# Side-chain swaps in a minibinder against a BrnT family toxin

A tryptophan sits among acidic residues on a β-strand of the target, a BrnT family toxin from Vulcanimicrobiota bacterium. That strand, its flanking loops and a nearby helix form the site for an 85-residue minibinder.

Target sequence: MDEDDYRDDGYEWSEAKSADRMARSGFDFHAARRVLESDRYVERWDERHSGLDEERVVATGMLGPAYISVVYTPRGSRKRIISAFEADDDDIADFMVTYALE

Starting binder: DNTEREVYDLEDATAVVEYDKDTRELIITVTEKETGRKQRYRFKKIEPNFTVDVIENKDGDVEIIIELPGGTVDLTIPKEALKNQ

Structure prediction before any mutation:
Amino acid sequence: MDEDDYRDDGYEWSEAKSADRMARSGFDFHAARRVLESDRYVERWDERHSGLDEERVVATGMLGPAYISVVYTPRGSRKRIISAFEADDDDIADFMVTYALE
Amino acid sequence: DNTEREVYDLEDATAVVEYDKDTRELIITVTEKETGRKQRYRFKKIEPNFTVDVIENKDGDVEIIIELPGGTVDLTIPKEALKNQ
């Protein structure tokens, strides 16, 4: 049921999906949004011109000692978090080089 | 005006590299000439000591090479991603 959606001034997401991520990976979307609130992440996205598809942005950054990717779509003044998961090696490498980490 | 901007006019695409000295944000936008489709990358809080080069290889892929103090970021946009996305 979508009535369990989280929503505030800047973010929204399915609480069911957030809880599922916590059970599978040990972080929820409250934690994942920290990447989007940080000043250190790398984004990539494909802008569509026809307006047929929603934009999906993949932001990669650190959550504590872990590297995660957060997928979101713009929803007016909010970002809807669609998914969050452990980042792949290429995104991690790009992040580490960008910010001179080892 | 604190935004530095460089344009790369490639065979099948135009790449625009923008760096805002105030926000220290680097944005690279690649636009395919035939379709107008865009691919975009954003890097936050980048110190100004970087270089960017953009090339189009023989396969029609666009390669973005960013030299940073931490090393080199090499981004490849496949030709099919430019034309079909």
């Amino acid at each position: 049921m979508d009535e369990d959606d989280y929503r505030d001034d800047g973010y929204e997401w399915s609480e069911a999906k957030s809880a599922d991520r916590m059970a599978r990976s040990g972080f929820d979307f409250h934690a994942a949004r920290r990447v989007l609130e940080s000043d250190r992440y790398v984004e990539r996205w494909d802008e569509r011109h026809s307006g047929l598809d929603e934009e999906r942005v993949v932001a990669t950054g650190m959550l504590g000692p872990a590297y995660i990717s957060v997928v979101y779509t713009p929803r007016g003044s909010r970002k809807r978090i669609i998914s969050a998961f452990e980042a792949d090696d290429d995104d991690i490498a790009d992040f580490m080089v960008t910010y001179a980490l080892e | 005006d604190n935004t530095e901007r460089e344009v790369y006019d490639l065979e099948d695409a135009t790449a625009v590299v923008e760096y805002d000295k105030d926000t220290r944000e680097l944005i690279i936008t690649v636009t395919e000439k035939e379709t107008g489709r865009k691919q975009r990358y954003r890097f936050k809080k980048i110190e100004p000591n970087f270089t960017v080069d953009v090339i189009e290889n023989k396969d029609g892929d666009v390669e973005i090479i960013i030299e940073l103090p931490g090393g080199t970021v090499d981004l490849t946009i496949p030709k099919e991603a430019l034309k079909n996305q």

All structures and binding effects here are computed, not measured, and may be mistaken.

The binder's fourth strand starts out paired with the target strand carrying that tryptophan, Trp45, while its sixth and seventh strands reach the helix at target Val97. Every swap is in the binder. Each mutant is made from and compared with the incumbent, the best design up to that point.

## p.Arg42Tyr

With p.Arg42Tyr, in the fourth strand, computed binding goes down. Binder Arg42 pairs backbones with target Glu43, forms a salt bridge to it and lies against target Trp45. Tyrosine could offer a ring to the tryptophan but has no charge for the glutamate, which may explain the loss. The mutant cannot be placed reliably, so its contacts are unknown.

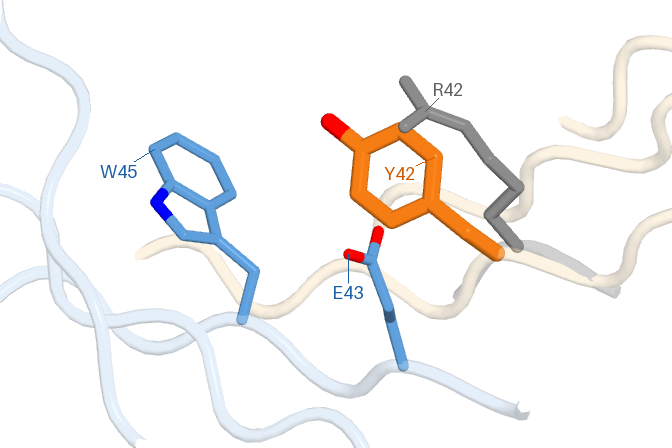
The p.Arg42Tyr swap beside target Glu43 and Trp45, with the old side chain gray, the new one orange and target residues blue. Each close-up shows one of several predicted models, with close polar atoms joined by dashes; the text goes by what most predictions agree on, which may be fewer bonds.

## p.Lys38Asn and p.Phe43Asp

Combining p.Lys38Asn and p.Phe43Asp in the fourth strand sends computed binding down. Binder Lys38 pairs backbones with target Glu47 and rests against it and His49, while binder Phe43 contacts target Val42 and Thr98. The swaps remove a positive charge near a glutamate and put a carboxylate in a largely nonpolar spot. Either could hurt, and the mutant's position is too uncertain to say more.

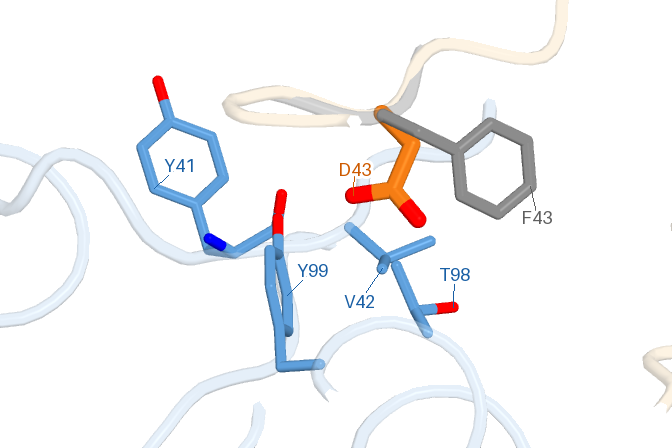
The p.Phe43Asp swap, overlaid on the earlier pose, with target Tyr41, Val42, Thr98 and Tyr99.

## p.Tyr41Phe and p.Ile46Ala

Computed binding also goes down for p.Tyr41Phe, in the fourth strand, with p.Ile46Ala, in the following loop. Binder Tyr41 leans on target Arg44, and binder Ile46 only grazes target Thr98 and Tyr99. The mutant gives up a hydroxyl and some hydrophobic bulk, but it has no dependable docked structure and neither change can be singled out.

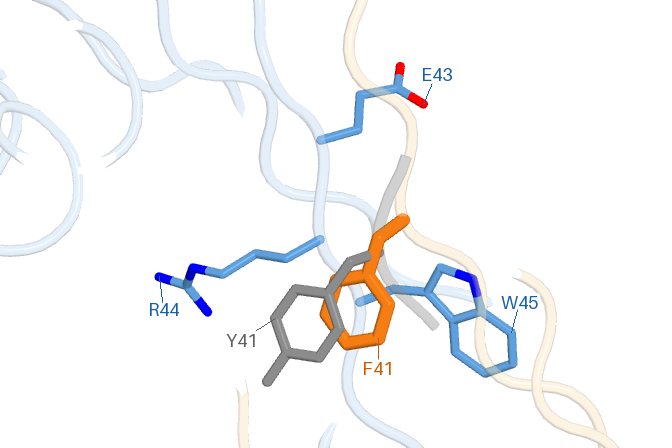
The p.Tyr41Phe swap near target Glu43, Arg44 and Trp45.

## p.Leu68Tyr

The sixth-strand swap p.Leu68Tyr takes computed binding down. Binder Leu68 makes a hydrophobic contact with target Val97. A larger, hydroxyl-bearing ring may fit poorly against the helix, though the model cannot settle on an arrangement that would show this.

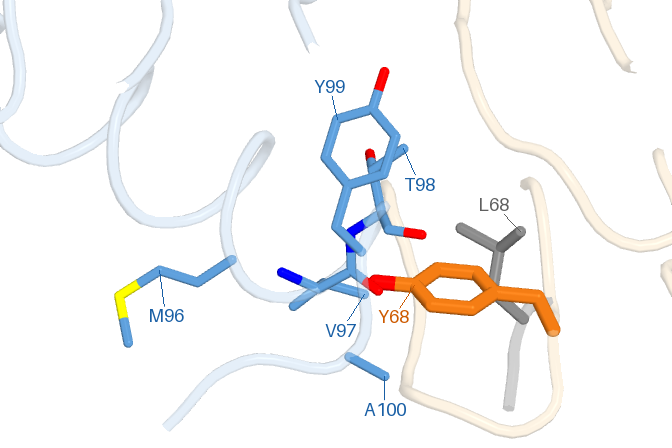
The p.Leu68Tyr swap, overlaid on the earlier pose, beside target Val97, Thr98 and their neighbours.

## p.Arg37Trp and p.Arg40Asn

For p.Arg37Trp and p.Arg40Asn, both in the fourth strand, computed binding goes up. Binder Arg37 sits near the like charge of target Arg48, whereas tryptophan lies against both Arg48 and Asp46. Binder Asn40 keeps the arginine's backbone pairing and packing with target Trp45, adds a hydrogen bond to that backbone, and replaces the salt bridge to target Glu47 with a hydrogen bond. Binder Gln39 trades contact with target Asp46 for a hydrogen bond to the Trp45 backbone.

Relieved repulsion and added hydrogen bonding could both contribute. This mutant becomes the incumbent, carrying both swaps forward.

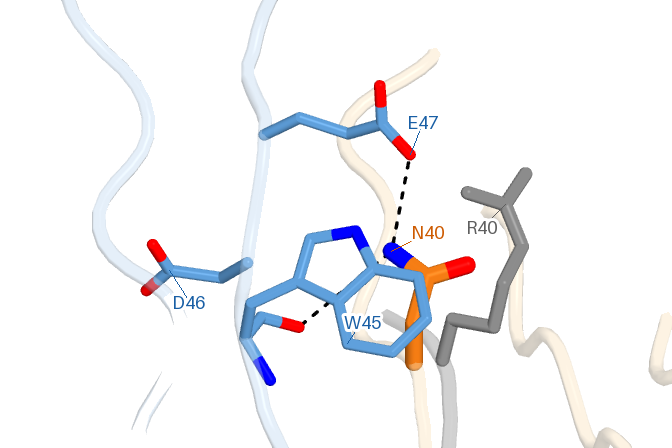
The p.Arg40Asn swap alongside target Trp45, Asp46 and Glu47.

## p.Glu25Asp

Computed binding goes up sharply with p.Glu25Asp, in the third strand. The swap shortens an acidic side chain by one methylene, and neither version makes lasting contact with the target. An effect on the binder's own fold is possible, but the contacts do not explain the gain. Asp25 joins the incumbent.

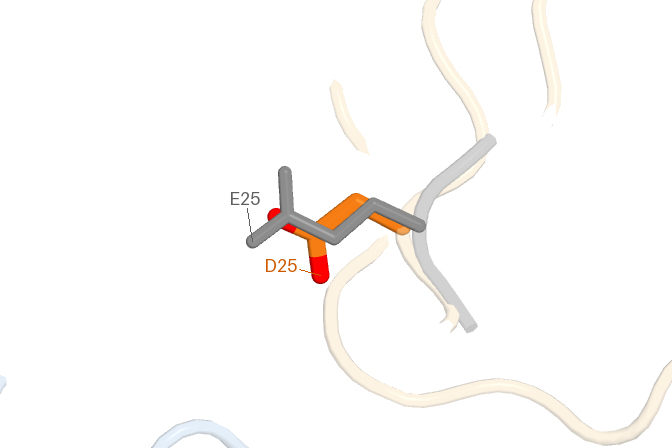
The p.Glu25Asp swap, with no target residue near enough to draw.

## p.Leu68Ala

Under p.Leu68Ala, in the sixth strand, computed binding goes down. In this incumbent, binder Leu68 only brushes target Val97 and Thr98, and alanine has no persistent contact at all. Since tyrosine also loses here, leucine's intermediate size may suit the space, or may support the binder's own sheet.

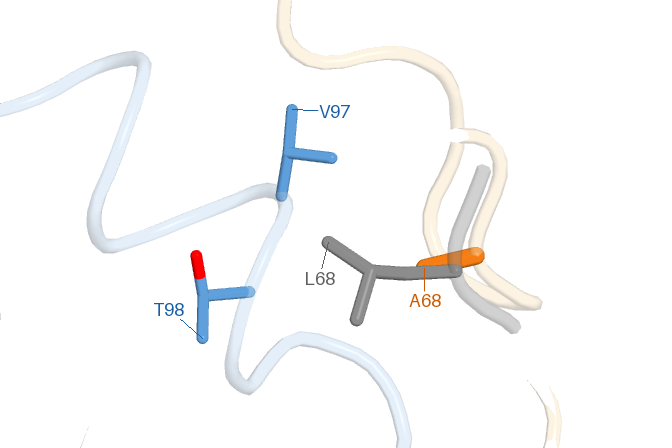
The p.Leu68Ala swap opposite target Val97 and Thr98.

## p.Gly71Phe

Introducing p.Gly71Phe into the seventh strand drives computed binding far down. Binder Gly71 makes glancing contact with target Val97, and the mutant yields no trustworthy pose. A phenyl ring might crowd the helix, or the binder's backbone might need glycine's conformational freedom.

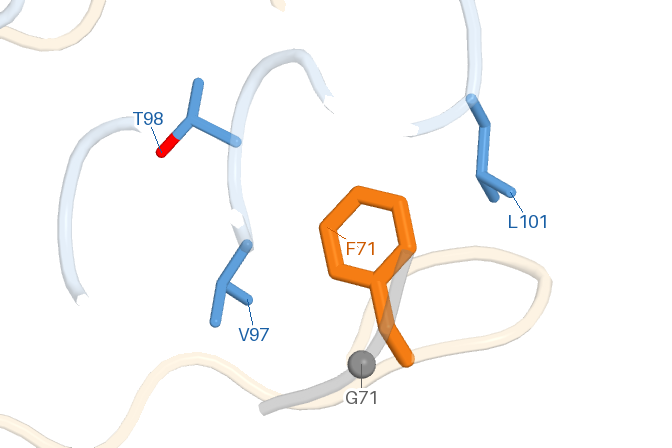
The p.Gly71Phe swap near target Val97, Thr98 and Leu101.

## p.Lys38Arg and p.Val73Ala

Together, p.Lys38Arg in the fourth strand and p.Val73Ala in the seventh bring computed binding down. Binder Arg38 keeps the lysine's contacts with target Glu47 and adds a salt bridge. Binder Val73 nestles against target Asp94 and Val97, which alanine scarcely reaches, although binder Leu68 now settles onto target Val97 and Thr98. Lost packing at position 73 may outweigh the new ion pair, but neither swap is tested alone.

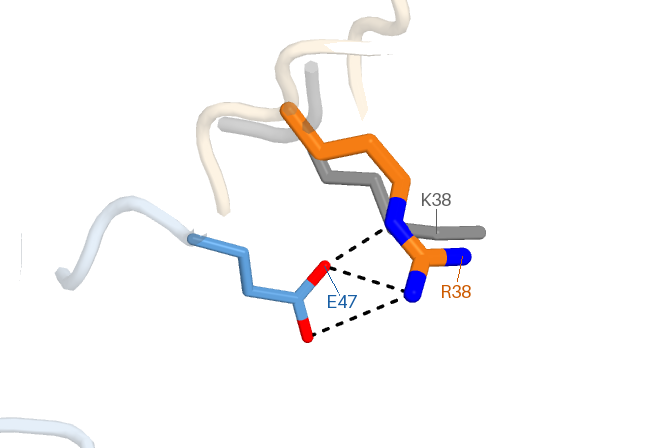
The p.Lys38Arg swap next to target Glu47.

## p.Lys45Leu

The loop swap p.Lys45Leu moves computed binding down. Binder Lys45 forms a salt bridge with target Asp39, while leucine merely skims target Thr98. Binder Arg42 takes up a bridge to Asp39, and binder Ile46 and Leu68 gain helix contacts. However, binder Phe43 leaves target Thr98, and binder Lys44 loses its pairing and packing with target Tyr41. The positive charge at position 45 probably helps hold this end of the strand in place.

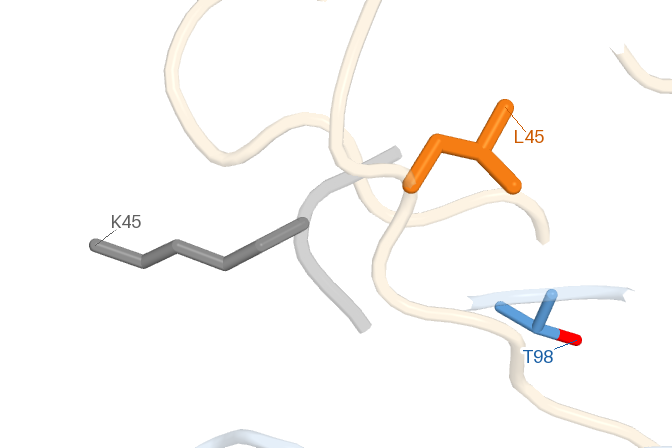
The p.Lys45Leu swap near target Thr98, with the old binder overlaid on the new pose.

## p.Ala81Asp

With p.Ala81Asp, in the binder's helix, computed binding goes up. Neither the alanine nor the aspartate stays in touch with the target, so the contacts offer no reason for the improvement. The incumbent now carries Asp81 as well.

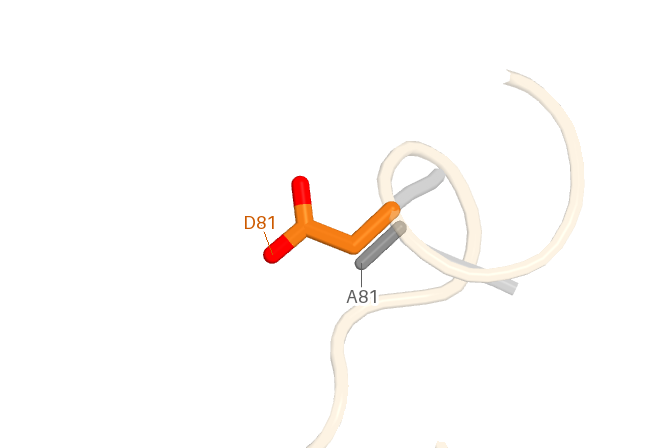
The p.Ala81Asp swap, with no target residue within drawing range.

## p.Lys38Asn

On its own, the fourth-strand swap p.Lys38Asn sends computed binding steeply down. Binder Asn38 retains the backbone pairing and packing with target Glu47 and even adds a hydrogen bond to it. Yet hydrogen bonds vanish between binder Asn40 and Glu47, and between binder Gln85 and target Arg48. A long, positive side chain seems to suit this spot better than a short amide. The swap may therefore also have contributed to the earlier loss alongside p.Phe43Asp.

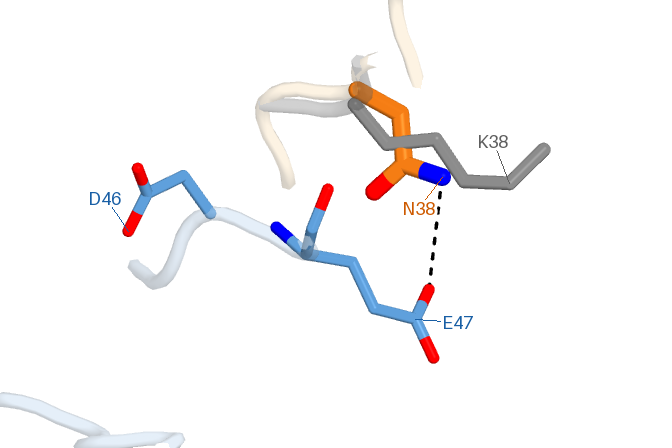
The p.Lys38Asn swap beside target Asp46 and Glu47.

## p.Ile46Asn

Computed binding goes a long way down with the loop swap p.Ile46Asn. Binder Ile46 lightly touches target Thr98 and Tyr99, and asparagine retains only the faint Thr98 contact. Binder Leu68 and Pro69 gain contacts with target Val97 and Leu101, respectively, while binder Gln85 loses its hydrogen bond to target Arg48. These shifts hardly account for so large a drop. Isoleucine's hydrophobic bulk may brace the loop, which would also fit the loss in the mutant containing p.Ile46Ala.

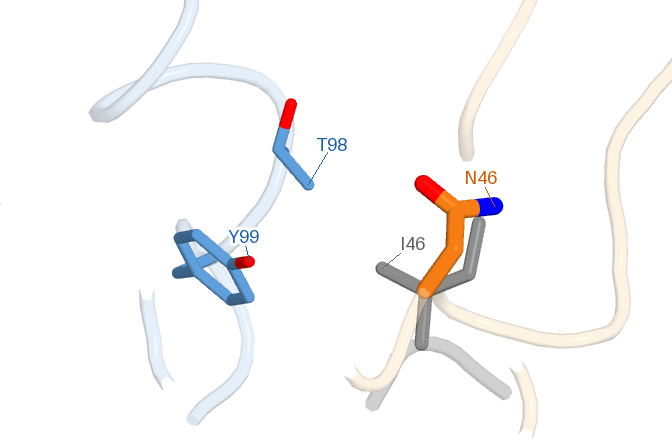
The p.Ile46Asn swap near target Thr98 and Tyr99.

## p.Asn40His and p.Gly71Ala

Pairing p.Asn40His in the fourth strand with p.Gly71Ala in the seventh takes computed binding far down. Binder His40 preserves the pairing and packing with target Trp45 and the hydrogen bond to target Glu47, but lacks asparagine's extra bond to the Trp45 backbone. Binder Ala71, like glycine, just grazes target Val97. Binder Val73 loses target Asp94 as binder Leu68 gains target Thr98. Either swap could be responsible, though both mutants that replace Gly71 fare much worse.

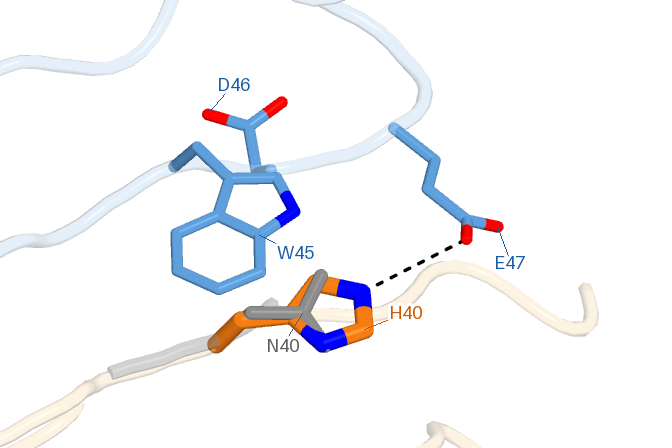
The p.Asn40His swap alongside target Trp45, Asp46 and Glu47.

## p.Lys45Glu and p.Gln85Asn

The loop swaps p.Lys45Glu and p.Gln85Asn push computed binding down heavily. Binder Glu45 still touches target Asp39, but like charges replace the salt bridge. At the binder's C-terminus, Asn85 lacks the backbone hydrogen bond that Gln85 makes with target Arg48. Binder Trp37 also loses its packing with target Asp46, and binder Gln39 its bond to target Trp45. Repulsion is a plausible cause, consistent with p.Lys45Leu, but the terminal swap may share the cost.

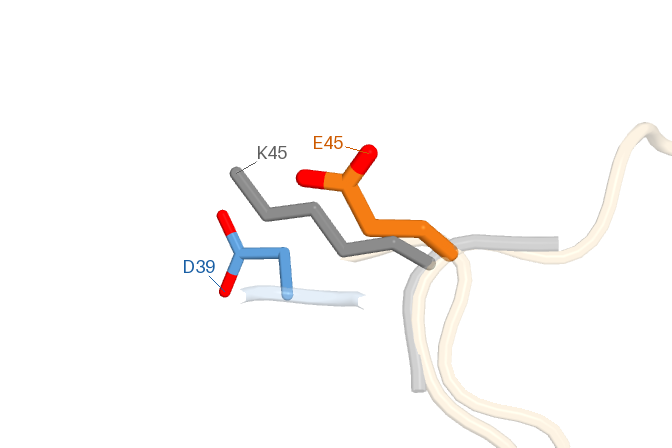
The p.Lys45Glu swap next to target Asp39.

## p.Trp37Arg and p.Asn40Arg

When p.Trp37Arg and p.Asn40Arg restore the original fourth strand, computed binding goes down. Binder Arg37 still touches target Arg48 but gives up the tryptophan's hydrogen bond and packing with target Asp46. Binder Arg40 stays paired with target Trp45, without asparagine's additional bonds to that backbone and to target Glu47. Nearby contacts rearrange, with binder Gln39 and Arg42 both losing interactions with Trp45. The reversal supports Trp37 and Asn40 as a pair, without separating their contributions.

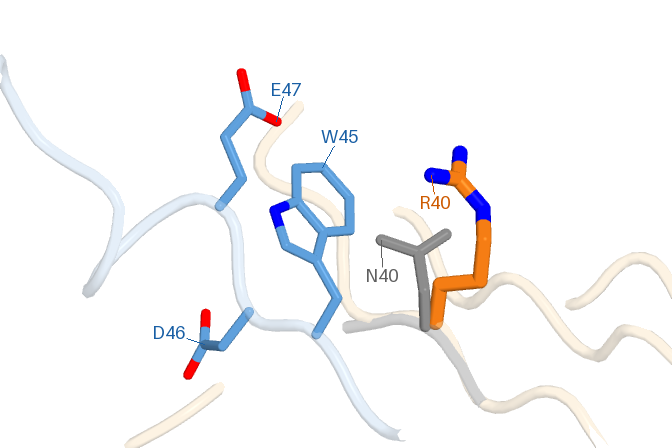
The p.Asn40Arg swap alongside target Trp45, Asp46 and Glu47.

## p.Lys38Glu

For the fourth-strand swap p.Lys38Glu, computed binding goes down by a wide margin. Binder Glu38 maintains the backbone pairing with target Glu47 but brings a negative charge close to it. Binder Gln39, Asn40 and Gln85 lose hydrogen bonds to target Trp45, Glu47 and Arg48, respectively. Because neutral asparagine also loses heavily, the missing lysine probably matters in addition to any repulsion.

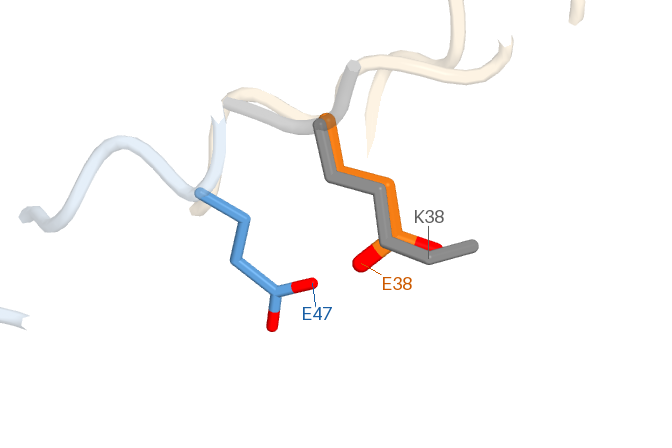
The p.Lys38Glu swap next to target Glu47.

## The resulting design

The best design carries p.Glu25Asp, p.Arg37Trp, p.Arg40Asn and p.Ala81Asp. Its computed binding is far above that of the starting binder, and its interface is modelled with confidence.

Final binder: DNTEREVYDLEDATAVVEYDKDTRDLIITVTEKETGWKQNYRFKKIEPNFTVDVIENKDGDVEIIIELPGGTVDLTIPKEDLKNQ

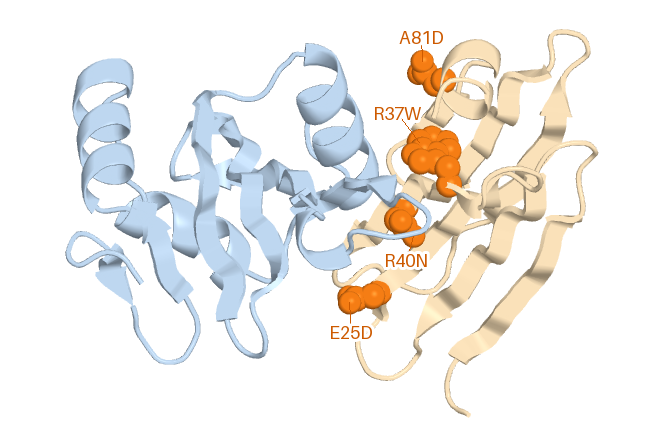
The final complex, with the target pale blue, the binder pale orange and side chains that differ from the start as orange spheres.

## What the predictions favor

The predictions favor a binder strand whose residues 38, 40, 42 and 44 pair backbones with target Glu47, Trp45, Glu43 and Tyr41, respectively. Positive side chains suit the acidic partners: binder Lys38 by target Glu47, Arg42 by Glu43, and Lys44 and Lys45 by Asp39. Around target Trp45, Asp46 and Arg48, the preferred combination is an aromatic Trp37 with a short, hydrogen-bonding Asn40.

Toward the helix, the favored binder keeps hydrophobic Phe43, Ile46, Leu68 and Val73, with glycine at position 71. Binder Asp25 and Asp81 also improve computed binding, for reasons the interface does not reveal.

The changes to avoid are removing or reversing the positive charge at binder positions 38, 42 and 45, making position 46 polar, shrinking or enlarging Leu68, and adding bulk at position 71.